Client: The site is a helical stretch of the SlyX homolog from Hyphomicrobiales, with greasy side chains set among charged ones. How does a binder cover the grease while satisfying the charges?

The target is: MVDSPQLTARVLALEMRLTHQDRAIEDLNEIVTRQWREMERLKRLVDRLEAEIAEAEAGRRDLPGKEPPPPHY

The starting design, an 88-residue minibinder, is: MSRIERLAERAREIREELEEITRETNADLDAVAAEAGEEGPSGEDLLEIAEENAETIEANGEGIEELLERLEALEERLEELEEEAEEA

Predicted complex (target, then binder):
Amino acid sequence: MVDSPQLTARVLALEMRLTHQDRAIEDLNEIVTRQWREMERLKRLVDRLEAEIAEAEAGRRDLPGKEPPPPHY
Amino acid sequence: MSRIERLAERAREIREELEEITRETNADLDAVAAEAGEEGPSGEDLLEIAEENAETIEANGEGIEELLERLEALEERLEELEEEAEEA
């Protein structure tokens, strides 16, 4: 039975590649997770901005010191 | 600073942050691809692993584009409010 130095070197090279692939996969998952988290935060800010704009639009119709127009006369 | 001007400033800040997320994500992906391609096994293995993440990144990108469209519509409503305030 003869050990093959070339086979041993190939096994070590494959193990190194698997370790680097695991790191790359972990990095990709972190990037995706960060992207999603920031998107969700910004979505909440857009929702809040929309609500404030709607309030400003409604406040324009109800300006202080100004009577609304009567309905039909 | 008026209420409308503050809202417009916040809309610009949100747009800038959405565009920054896209730039940062692309730069980080390029860095990962460069490291993986230099030491990774075959391109087919990397493509298979990246396929699931690419689908998720694309879906998140579509969500970001939807938010940018909503923001553009909100900016138009703010411009209308500004014009009405100037006429009053």

Consultant: It lays its first and third helices along the target, with hydrophobic contacts flanked by salt bridges. All structures and binding effects here are computed, not measured. Edits are always to the binder, and each design is compared with the running best, initially the starting sequence.

Client: What happens with E17->V, I21->Y and D28->I in the first helix, plus P41->H in the following loop?

Consultant: The design underperforms in silico, and no reliable pose emerges. It gives up the acids that paired with target R41 and R34, and puts a bulky ring where I21 met target Q35, E38 and L42. Any of these could contribute.

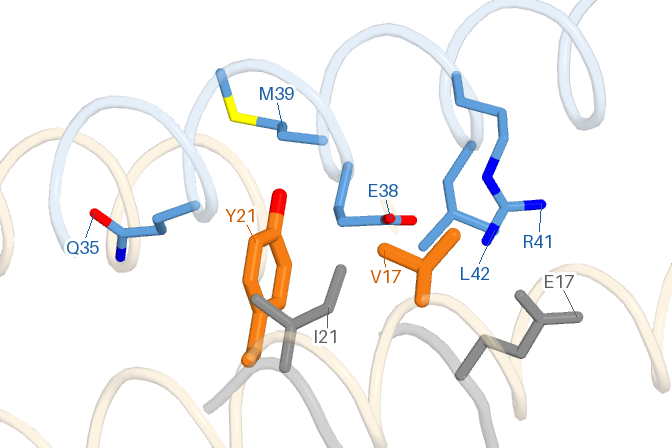
I21->Y and E17->V overlaid on the earlier pose near target Q35, E38, R41 and L42, with old side chains gray, new ones orange and target residues blue. Throughout, dashed lines are the polar contacts of just the one model drawn; a bond that most other predictions lack is treated as absent in the text.

Client: And D45->E in the second helix with N53->P in the third?

Consultant: The modelled interface improves greatly, making this the running best. Binder N53 touched target L28 and V32, while proline keeps only L28, and E45 finds no lasting partner. Contacts don't explain the gain; proline may help by stiffening the start of its helix.

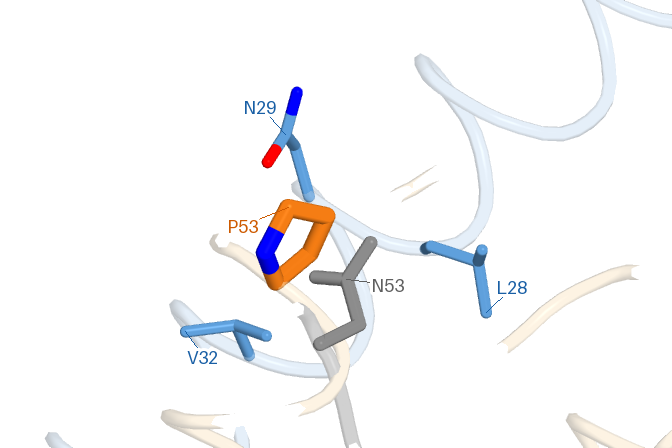
N53->P beside target L28, N29 and V32.

Client: What about I57->P and R77->E, both in the third helix?

Consultant: That underperforms badly in silico. Binder R77 formed salt bridges with target E50 and E57; glutamate loses them and faces a like charge. P57 still touches target V32 but may strain the helix, so the cause could be shared.

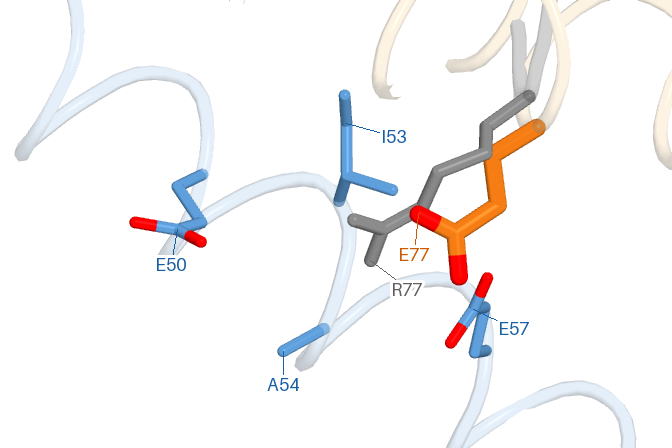
R77->E near target E50, I53 and E57.

Client: Suppose we combine R3->H, L46->Y, N60->S and G61->Y across the three helices?

Consultant: The modelled interface holds level. Histidine loses the salt bridge to target E55, and Y46 only grazes the target. Serine preserves the hydrogen bond to target Q35, which Y61 now leans against, so losses and gains may cancel.

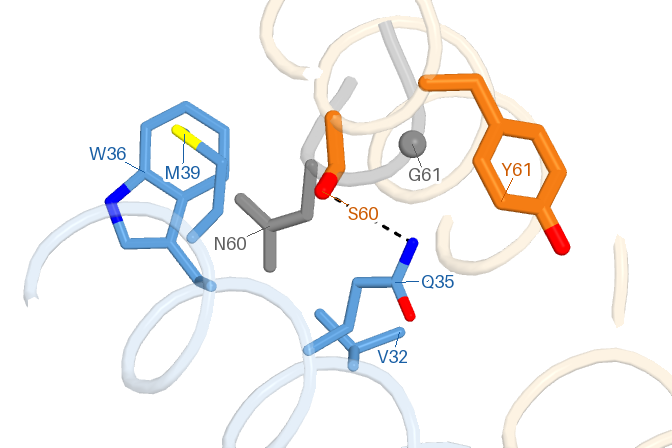
N60->S and G61->Y around target Q35, W36 and M39.

Client: How do E17->Q and E24->R fare in the first helix?

Consultant: They outperform the running best in silico and are carried forward. Binder E17 paired with target R41 but sat near acidic E38. Glutamine hydrogen-bonds to R41 without that repulsion, a plausible benefit. Binder R24 contacts target R34 despite their like charges. Neither edit is isolated.

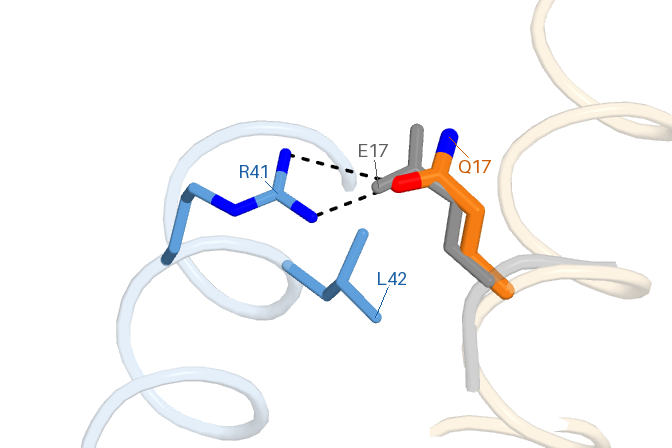
E17->Q beside target R41 and L42.

Client: What of E35->W in the first helix and E80->Y in the third?

Consultant: The modelled interface is essentially unchanged. Tryptophan lies against target H20, R23 and A24, relieving repulsion from D27 but sacrificing a salt bridge to R23. Binder position 80 makes no steady contact either way.

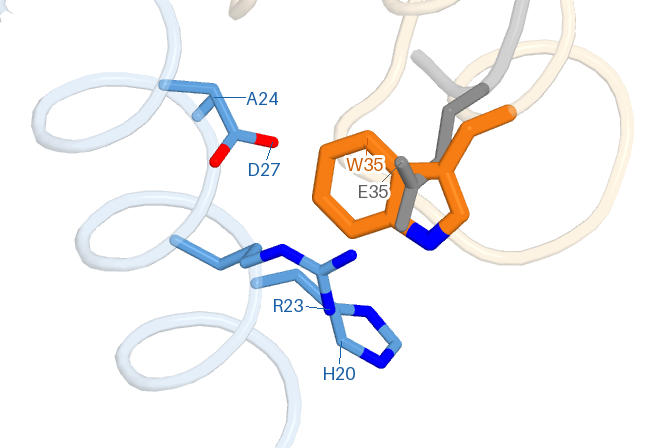
E35->W among target H20, R23, A24 and D27.

Client: And R24->E with I57->W?

Consultant: It ties in silico. Binder position 24 lets go of target R34, while tryptophan keeps the contact with target V32 but loses a backbone hydrogen bond to Q35. The arginine at 24 looks dispensable here.

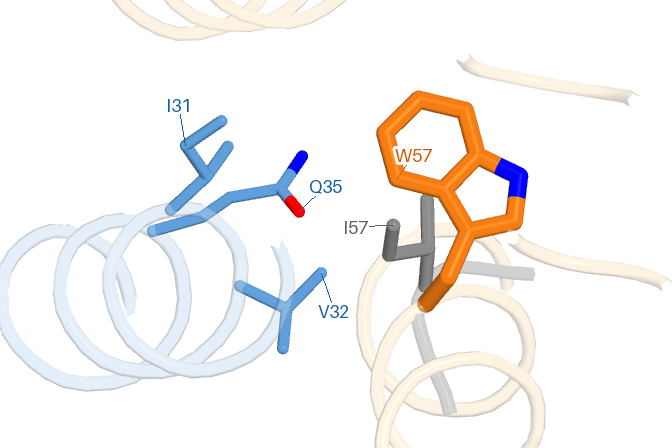
I57->W near target I31, V32 and Q35.

Client: What do R77->Q and L78->F do, late in the third helix?

Consultant: The modelled interface deteriorates sharply. Both still touch target I53, but glutamine offers a hydrogen bond to target E57 in place of the salt bridges to E50 and E57. Lost charge is a likely cause, though the larger ring may also matter.

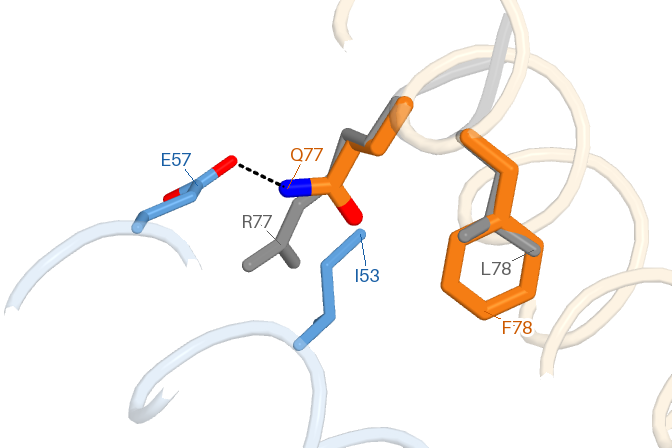
R77->Q and L78->F by target I53 and E57, with the old binder overlaid on the new pose.

Client: How about I4->V and E39->N, at opposite ends of the first helix?

Consultant: In silico, performance stays much the same. Binder position 4 has no settled partner before or after. E39 only brushed target H20, and the backbone hydrogen bond N39 makes there brings no evident benefit.

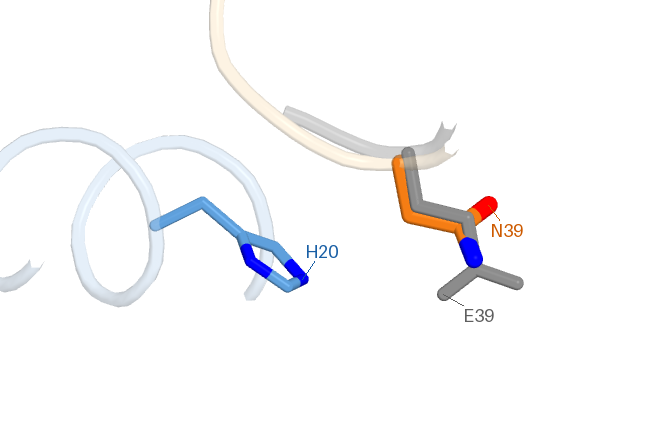
E39->N beside target H20.

Client: Take A11->Y and I14->M in the first helix, with L74->F and L81->D in the third.

Consultant: This underperforms heavily in silico, with no dependable pose. The original residues faced the hydrophobic strip of target L45, V46, L49, I53 and A56. Larger side chains may crowd it, and aspartate would sit near target E57.

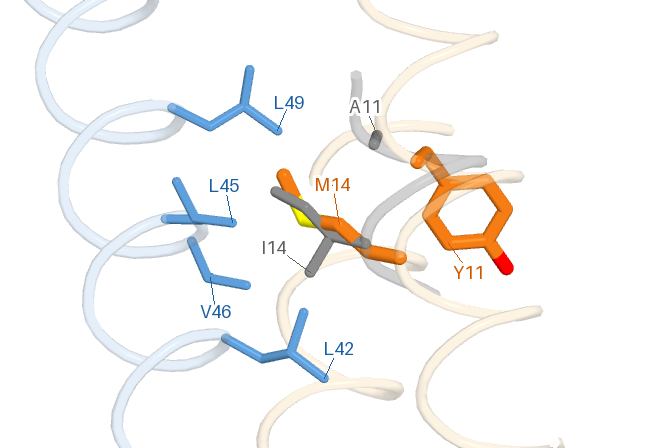
I14->M and A11->Y by target L42, L45, V46 and L49.

Client: What follows from Q17->E, L18->R, R24->E and N60->I?

Consultant: A steep deterioration of the modelled interface. Positions 17 and 24 revert to their starting acids, and E17 pairs with target R41 again. Arginine replaces a first-helix leucine against greasy target L42, and I60 loses the hydrogen bond to target Q35. Both look costly, but the edits can't be separated.

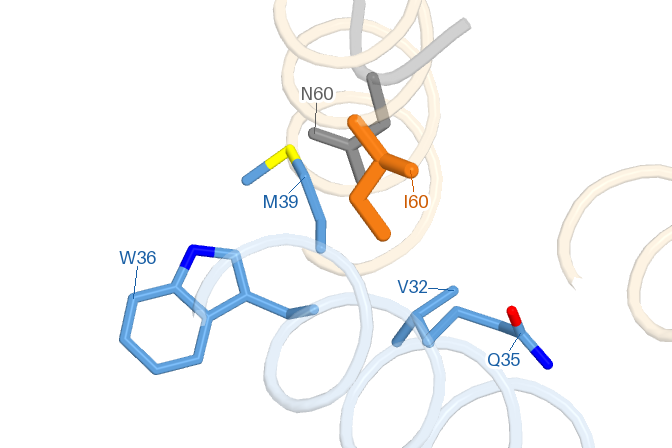
N60->I amid target V32, Q35, W36 and M39.

Client: And P53->M together with R77->E?

Consultant: The design underperforms by a wide margin in silico. Methionine extends the contact with target L28 to I25 and N29, yet the proline is gone and E77 again faces target E57 instead of pairing with it. Wider coverage doesn't rescue this combination.

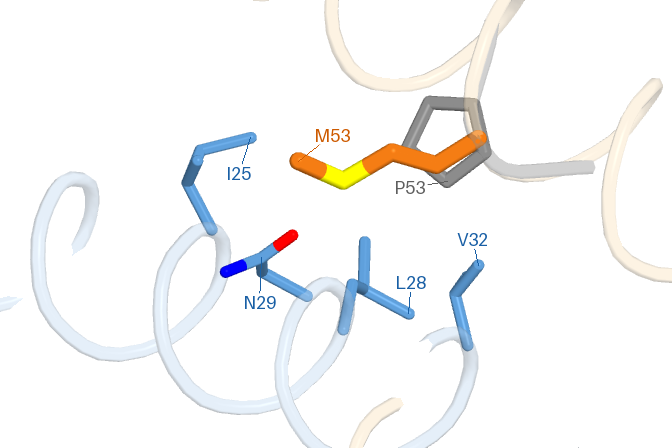
P53->M near target I25, L28, N29 and V32, with the old binder overlaid on the new pose.

Client: Where do R24->F and I57->L leave us?

Consultant: With the modelled interface about where it was. Phenylalanine loses touch with target R34, and leucine covers target V32 as isoleucine did, without the backbone hydrogen bond to Q35. Both positions seem accommodating.

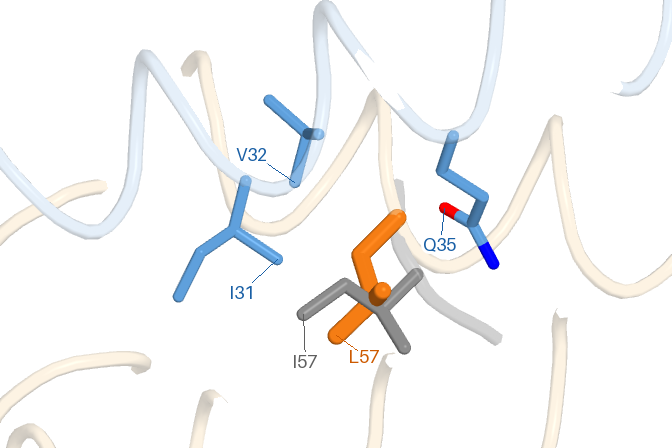
I57->L near target I31, V32 and Q35.

Client: What about R3->K and I21->L in the first helix?

Consultant: It neither outperforms nor underperforms in silico. Lysine drops the salt bridge to target E55, suggesting that pairing matters little. Leucine keeps target E38 while trading Q35 and L42 for M39.

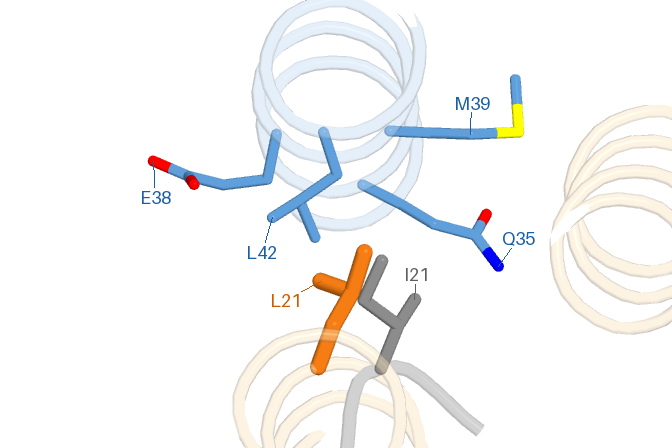
I21->L among target Q35, E38, M39 and L42.

Client: And I57->L with L81->N?

Consultant: The modelled interface shows no real change. L57 stays against target V32. Near the binder's end, asparagine gives up target A56 but hydrogen-bonds to E57 and R60, so this edge apparently accepts a neutral polar group.

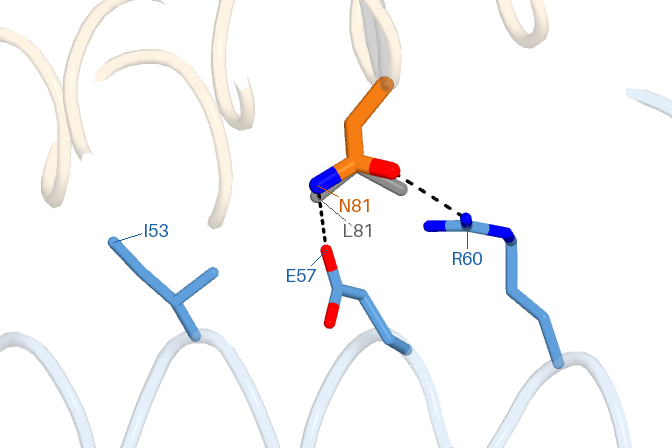
L81->N by target I53, E57 and R60, with the old binder overlaid on the new pose.

Client: Consider R3->E, L7->M and I21->V in the first helix, with L71->N in the third.

Consultant: The modelled interface deteriorates severely, leaving no trustworthy pose. Glutamate replaces the partner of target E55, methionine alters the fit against target L49, and valine shortens the reach toward target L42. L71 hardly touched the target, but asparagine there might unsettle the binder's core.

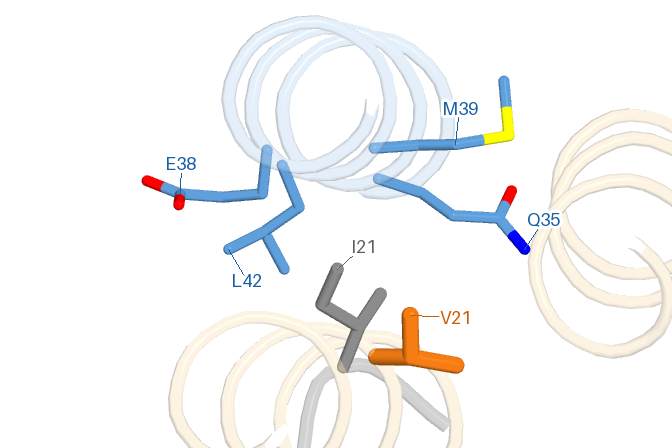
I21->V overlaid on the earlier pose near target Q35, E38, M39 and L42.

Client: What comes of V32->A in the first helix, with P53->M, L67->T and R77->E in the third?

Consultant: It underperforms drastically in silico, and its placement is uncertain. Smaller residues replace those that met target L28 and K43, the proline goes, and the charge facing target E50 and E57 is reversed. That reversal is a recurring suspect, though never tested alone.

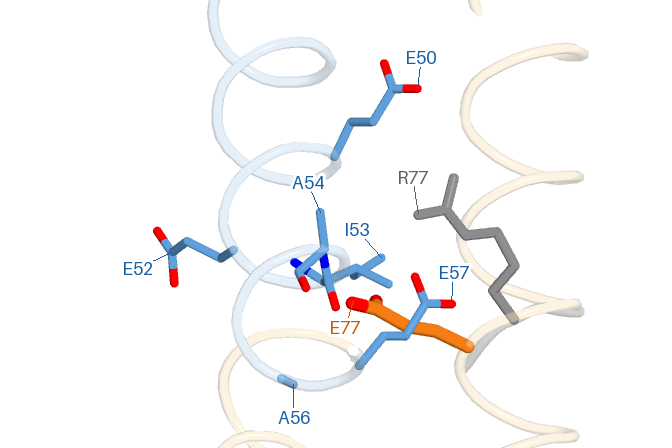
R77->E overlaid on the earlier pose near target E50, I53 and E57.

Client: How about T25->A and L29->V in the first helix, P41->I in the loop, and I57->H?

Consultant: The modelled interface improves, and this becomes the running best. A25 and V29 settle against target Q35 and L28, which their larger predecessors only skimmed, perhaps allowing a closer fit. I41 keeps target H20 and Q21, and H57 keeps target V32. The credit belongs to the set.

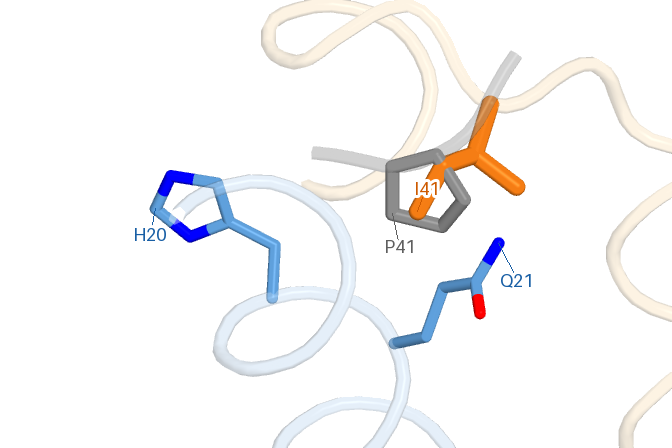
P41->I beside target H20 and Q21.

Client: And I14->L with I21->V?

Consultant: That performs on a par in silico. Leucine adds target L49 to the contacts with L45 and V46, while valine keeps target E38 and swaps M39 for Q35. Valine at 21 is thus tolerated, at least in this background.

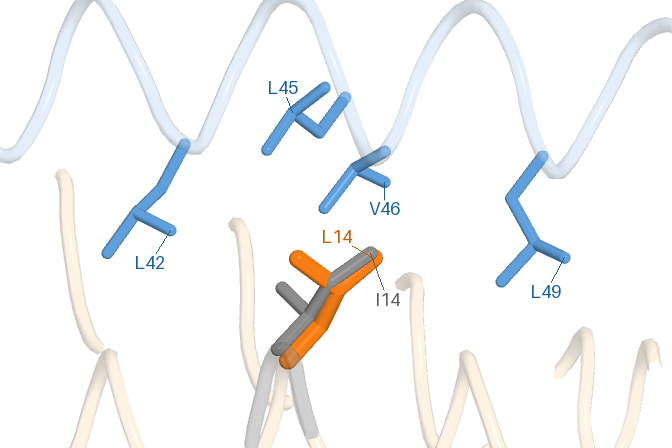
I14->L against target L42, L45, V46 and L49.

Client: Which design is best overall?

Consultant: The one carrying E17->Q, E24->R, T25->A, L29->V, P41->I, D45->E, N53->P and I57->H. It far outperforms the start in silico, with a confidently modelled interface.

Its sequence is: MSRIERLAERAREIREQLEEITRRANADVDAVAAEAGEEGISGEELLEIAEEPAETHEANGEGIEELLERLEALEERLEELEEEAEEA

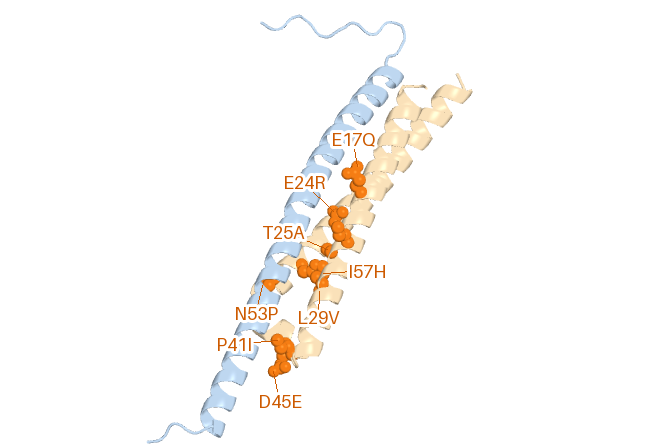
The final complex, with the target pale blue, the binder pale orange and side chains that differ from the start as orange spheres.

Client: So what does this target want from a binder?

Consultant: The predictions favor aliphatic side chains at binder positions 7, 14, 18, 67, 74 and 78, along the strip from target L42 to I53. They favor arginine at 77, facing target E50 and E57: every design replacing it does much worse, although always with other edits. Binder R70 adds salt bridges to that acidic patch.

Around target L28 and Q35, they favor compact residues such as binder A25, V29 and P53. Side chains that can hydrogen-bond suit position 17, facing target R41, and position 60, facing target Q35. Positions 24 and 57 accept varied side chains.

The predictions argue against an acid at 77 and, more tentatively, against proline at 57, or new charges or aromatic bulk along the hydrophobic strip. Extra contacts alone are no guide to better predicted binding.